Mutating a minibinder against a Nudix hydrolase domain

Our target was a Nudix hydrolase domain-containing protein from Micrococcales.

Target sequence: MMTLVGTAATVVLLRDGEHGIEVLLLERPRHTGTFAGAWVFPGGRVDPEDYDAAGSVPPDLEAEPRNPEKDLPAARIAGVRETVEETGLELAPESLVELSCWVPPLQAPKRLRTWFFLAPAPAGEIRLNPGELIDYAWLRPGDALQLHRTGKMLLVAPTFVTLTLLQRFQDAAAALEHAAGAVPETFSSRLLDGYEPDAVIAWHGDEEYPGEGTGQSGDRHRLVMRGSDWRYERN

Starting binder: ESLEEFLRRNRRIARDPATAEVILDAFEQFSIDEEAFQRFVRLLFENFPDLNARDFQYIYVFFAWYPVGDFDDDDVLDWLRRRR

Folding the sequences together gives this model.
Amino acid sequence: MMTLVGTAATVVLLRDGEHGIEVLLLERPRHTGTFAGAWVFPGGRVDPEDYDAAGSVPPDLEAEPRNPEKDLPAARIAGVRETVEETGLELAPESLVELSCWVPPLQAPKRLRTWFFLAPAPAGEIRLNPGELIDYAWLRPGDALQLHRTGKMLLVAPTFVTLTLLQRFQDAAAALEHAAGAVPETFSSRLLDGYEPDAVIAWHGDEEYPGEGTGQSGDRHRLVMRGSDWRYERN
Amino acid sequence: ESLEEFLRRNRRIARDPATAEVILDAFEQFSIDEEAFQRFVRLLFENFPDLNARDFQYIYVFFAWYPVGDFDDDDVLDWLRRRR
């Protein structure tokens, strides 16, 4: 069983644009590899100093499954810190509303459990951290998804699913109120076999989810990926 | 040289070239250019001459989950080597 190597925090900044809700996406630089950098929400790994500032203890990586809520205070601090570092935007920690928690598939090389927060965009100009990020965009969720579909914006699976789920909100207040009134969902990701050339990731409630949390016949909670044609299916 | 011509010339290396082509076409959409992508594909087959559709699916899930710019080509090879 592959062990988590740590915790990360992601902050989905929300604003009301001319044509609806918008989110901030940041373009990661590419290293010396073949591919363009992905577009991501602000965020990064939770550091030991974030645990210290939260008055909490870093996770015991040998105790599985860990309680994801124990990381939450440190993850909130990390989310604020990473947003300031990457964008120059100052956030009050209390403005972050828990949205979801993401556990990577067992096959992933760096298994970071990631807390996703929503927050209203603060006032101020974005000043990207040079060397860490090369561009930014405020986009409606549907527009970002369409750019991904046409191969013009590389998104990762948690970002894609989060954008898909945000499409239902007309404005930032609605999204924030919904998240504040809900229990954050944990997405414990599992790769399904036998769908080649498609790649299929399933979550709790899907009829083929392996182990605890398997759904009933006909239940769907999955992401089907073929090229840039991704579909999030949930009934 | 197009990806299709490259794969046709090297199809004996991959056990399921049709599935491999579909998956690799998906990666090409996000590569910096065709030449860089062809070098990456060549590197994969040089290091893993028996790649199959499952191996490509793992690589695809790797990239679909983590920002690609966080890893260089050698990191991918090391990861796949351990995964196999």

Every structure and outcome here was computed by comparing predicted interfaces, not measured.

We began with I23F, and when it was applied, the predicted contact with the target persisted about unchanged. I23 had only grazed target P197, and phenylalanine found no stable partner, so the extra bulk apparently added nothing. The starting design remained the current lead.

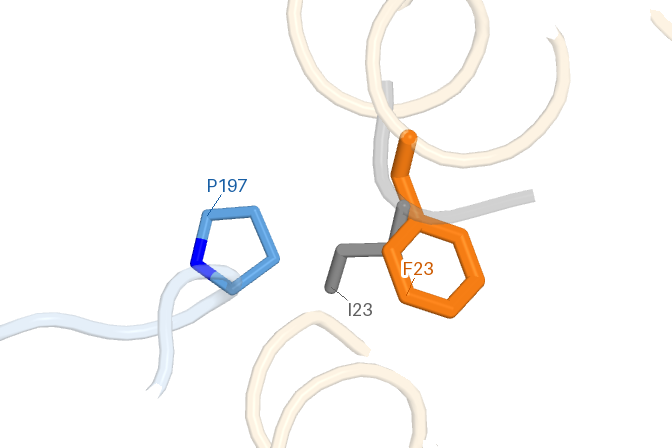
I23F near target P197, with the old side chain in gray, the new in orange and the target in blue. Here and below, any dashes link polar atoms that lie close in one sampled model; the text counts only contacts that most of the models share.

Next came I32A, F62Y, A64G and D70L. The predicted consequence was weakened binding. The binder shifted, losing backbone hydrogen bonds from position 32 to target T34 and from 64 to target A157, along with D70's salt bridge to target R28. Y62 added target A108, but with four mutations together we could not assign blame.

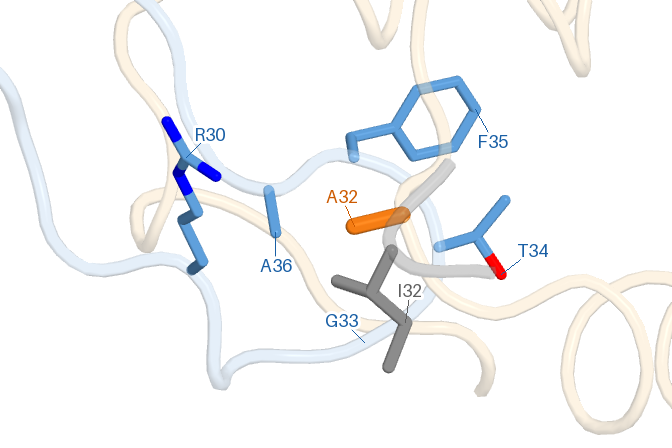
I32A beside target R30, T34 and F35.

With F30H, R54W and F71L, the modelled hold on the target loosened sharply. F30 had lain against target H148, G151 and L154, F71 had touched target K110, and R54 had lacked a regular partner. A smaller, more polar ring at 30 may have fitted poorly, but the mutant could not be placed reliably enough to tell.

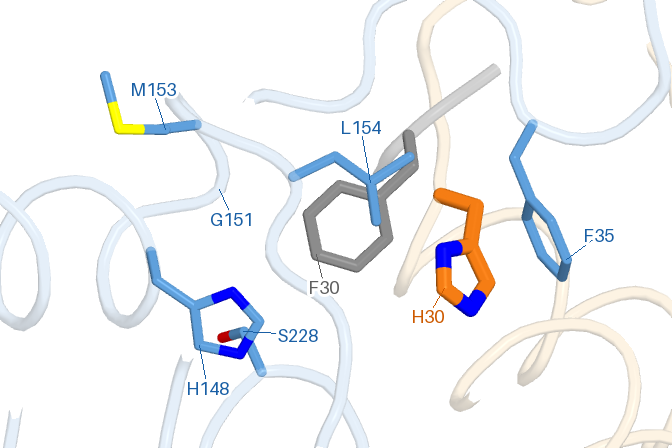
F30H with target F35, H148, G151 and L154.

When F27R was introduced into the current lead, predicted binding improved greatly. Phenylalanine had rested on target F35, whereas arginine made no lasting contact. Elsewhere, binder A18 reached target E196, and binder E21 met target P197 and formed a salt bridge with target R226. The benefit seemed indirect, perhaps from the helix settling differently. This mutant became the current lead.

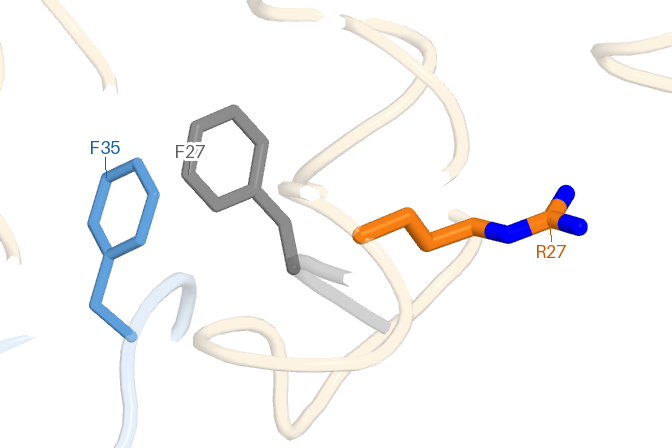
F27R next to target F35.

Then R83L: no real change in predicted binding. R83 had no settled contact by this point, while leucine leaned on target Q107, and binder W79 reached target M2. Binder F62 and P67 lost contacts, possibly cancelling those gains, and we kept the arginine.

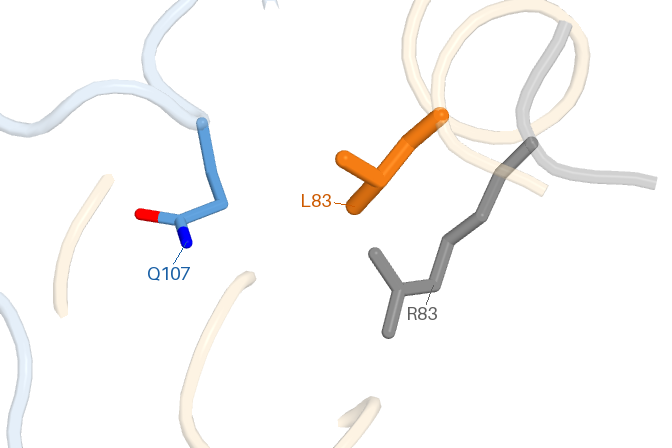
R83L beside target Q107.

Within the binder, F30M, F62Y and A64W together greatly decreased predicted affinity. Y62 touched more of the target, but M30 gave up target L154 and the backbone hydrogen bond to target A36. W64 lost target W230 and the backbone bond to target A157. Tryptophan was plausibly too large for a place where two backbones met, though it was never tested alone.

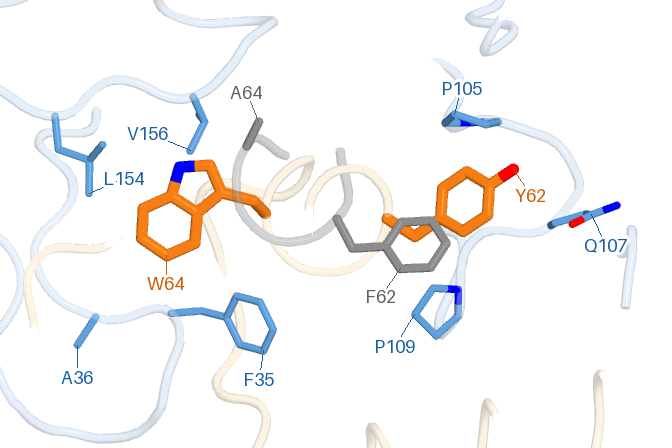
F62Y and A64W among target F35, Q107, P109 and L154.

When V22I, D25Q, F30L and F62D were applied, predicted contact with the target weakened severely. The mutations removed the charge that D25 had paired with target R226, took away the ring at 30, and put an acid where F62 had covered target Q107, A108 and P109. Any of these could have hurt, and no trustworthy structure emerged to separate them.

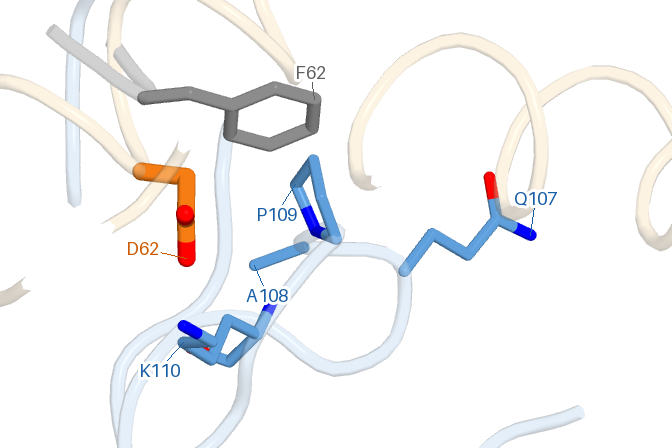
F62D with target Q107, A108 and P109.

The predicted consequence of P67G was greatly weakened binding. Proline had nestled against target R28 and V40, while glycine merely brushed target A38 and V156. Binder F62 also lost target Q107 and A108. Proline stiffens a backbone and glycine frees it, so this loop probably needed the ring for both shape and contact.

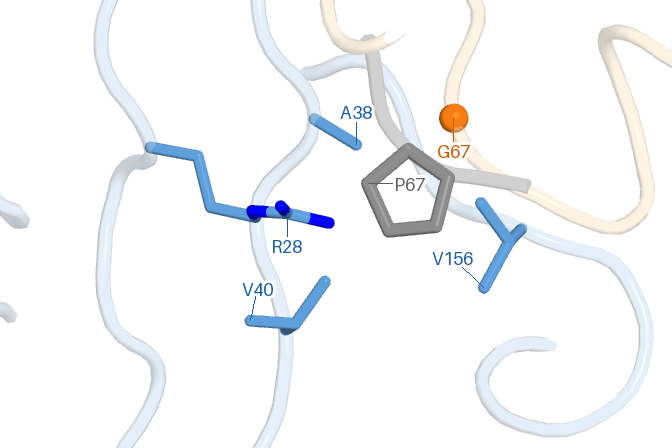
P67G among target R28, A38, V40 and V156.

With Q29A, Q57V and V68G, the predicted hold tightened. Valine at 57 traded a hydrogen bond to the backbone of target D198 for nonpolar contact with target L191, and binder Y58 gained a hydrogen bond to target D193. A29 retained only target G227, and G68 made just glancing contacts. Valine may have suited that greasy spot, but the credit belonged to the trio, which entered the current lead.

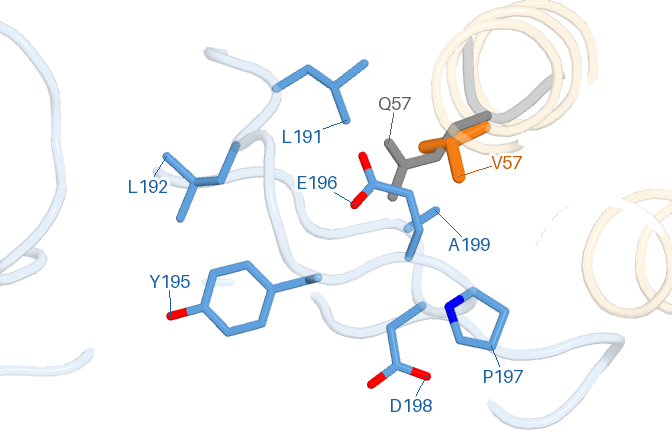
Q57V against target L191, E196, D198 and A199.

When A26Y, A29E, V61F and F63V were introduced, predicted binding declined steeply. Y26 found no partner, E29 hydrogen-bonded to target H148 and S228, F61 added target P105, and V63 still met target F35. Binder D25 and F37 each lost a contact, but the contacts did not really explain so large a fall.

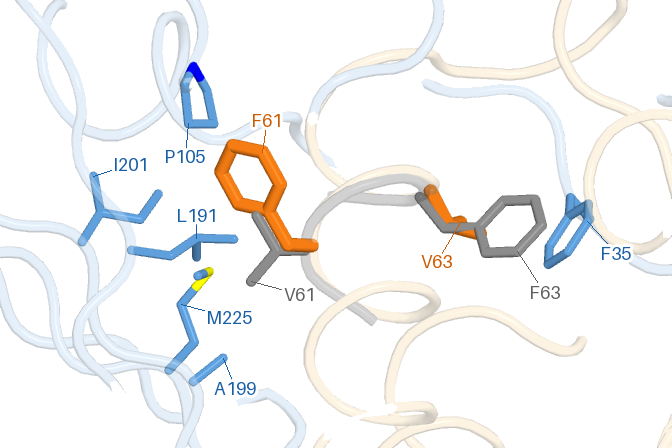
V61F and F63V with target F35, P105, L191 and I201.

Next, E21I, I32L, V57M and Y66H: a worse binder, by prediction. I21 could not keep the salt bridge to target R226, L32 exchanged target R30 for L154, and M57 left target L191. H66 touched only target P109, where tyrosine had spanned A108 to K110 and bonded to the backbone. These losses may have added up.

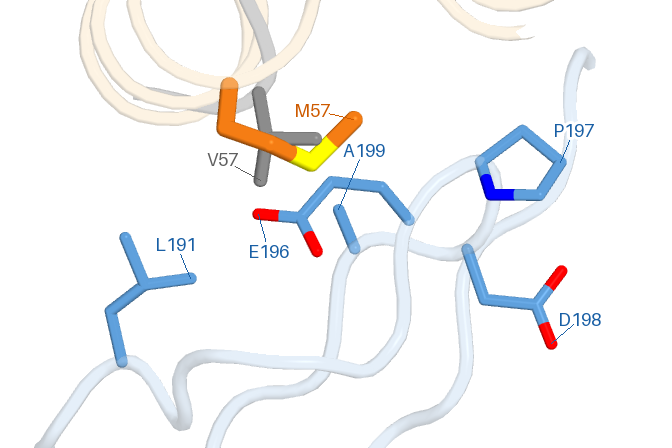
V57M near target L191, E196, P197 and A199.

Within the binder, Y58L did not appreciably alter predicted affinity. Leucine kept tyrosine's contacts with target Q107 and L191 but lost the hydrogen bond to target D193, suggesting that nonpolar bulk mattered more than the hydroxyl. The current lead stayed as it was.

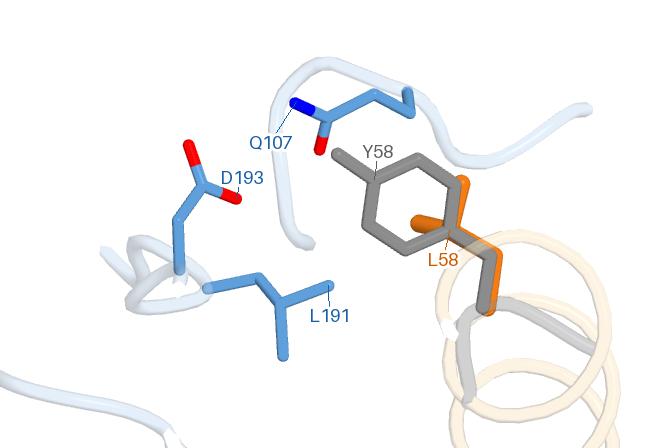
Y58L with target Q107, L191 and D193.

When I32A was applied alone, predicted contact with the target strengthened. Alanine kept target R30 and A36, added F35, and restored the backbone hydrogen bond to target T34 seen in the starting design. A small side chain may have let the two loops draw closer. That depended on context, since the earlier mutant carrying I32A with three other mutations had lacked the bond. We carried A32 forward.

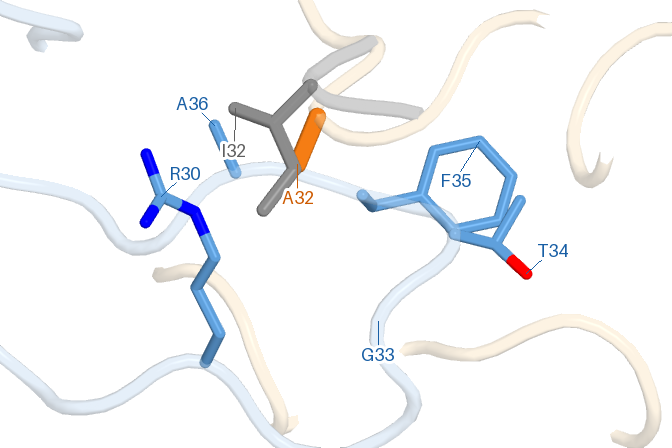
I32A alongside target R30, T34, F35 and A36.

The predicted consequence of D25N, Y58L, F63L and R83L was strengthened binding. N25 exchanged the salt bridge with target R226 for a hydrogen bond to the backbone of target P197. L58 and L63 preserved their predecessors' nonpolar contacts, and L83 reached target M2 and Q107. Y58L and R83L had each been neutral in earlier leads, hinting at the other two mutations or at the combination. All four joined the current lead.

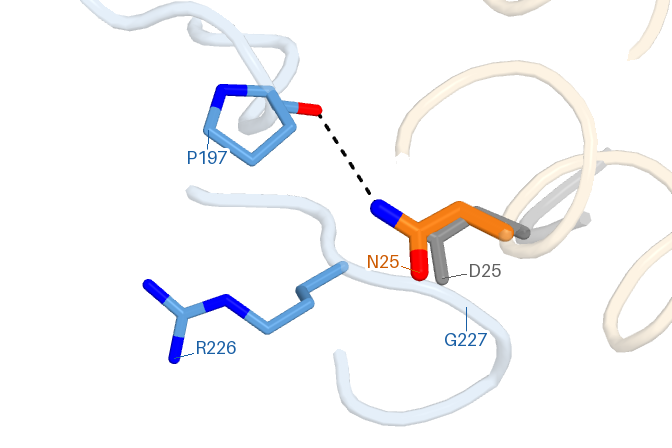
D25N beside target P197, R226 and G227.

With R54S, the predicted hold was essentially unchanged. Arginine had formed a salt bridge with target D193, and serine instead hydrogen-bonded to target E196. One polar contact apparently stood in for another, and R54 stayed.

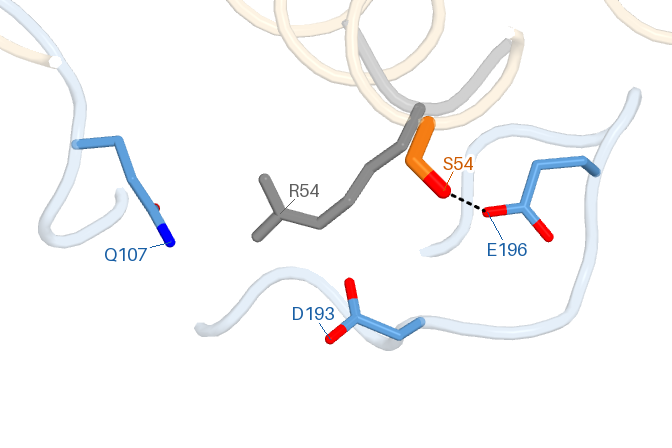
R54S near target D193 and E196.

The best design therefore carried D25N, F27R, Q29A, I32A, Q57V, Y58L, F63L, V68G and R83L. It was predicted to bind far better than the start, with a confidently modelled interface.

Final binder: ESLEEFLRRNRRIARDPATAEVILNAREAFSADEEAFQRFVRLLFENFPDLNARDFVLIYVFLAWYPGGDFDDDDVLDWLRRLR

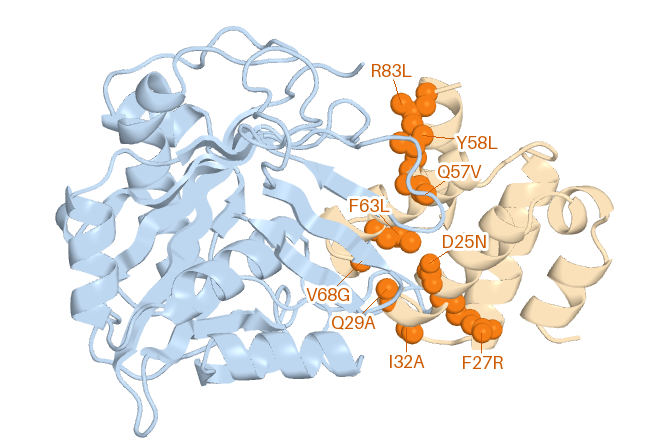
The final complex, with the target in pale blue, the binder in pale orange and the mutated side chains as orange spheres.

So what did this target want? The predictions favored a largely nonpolar surface on the binder, with V57 and L58 against target L191, F62 and Y66 against target P109, and F37, F40 and L63 around target F35. Binder Y60 and W65 made broad aromatic contacts near target M225 and P104, respectively, though neither was ever varied. Backbone hydrogen bonds ran from binder F30, A32 and A64 to target A36, T34 and A157, and small side chains seemed to suit the latter two binder positions. Among polar contacts, binder D70 paired with target R28 and binder N25 with the backbone of target P197, while position 54 accepted arginine or serine.

The clearest single lessons were that the predictions favored arginine over phenylalanine at 27, alanine over isoleucine at 32, and proline over glycine at 67. They also argued against replacing F30, F62 or A64, although those only ever changed in company, and against assuming that more contacts would make a better binder.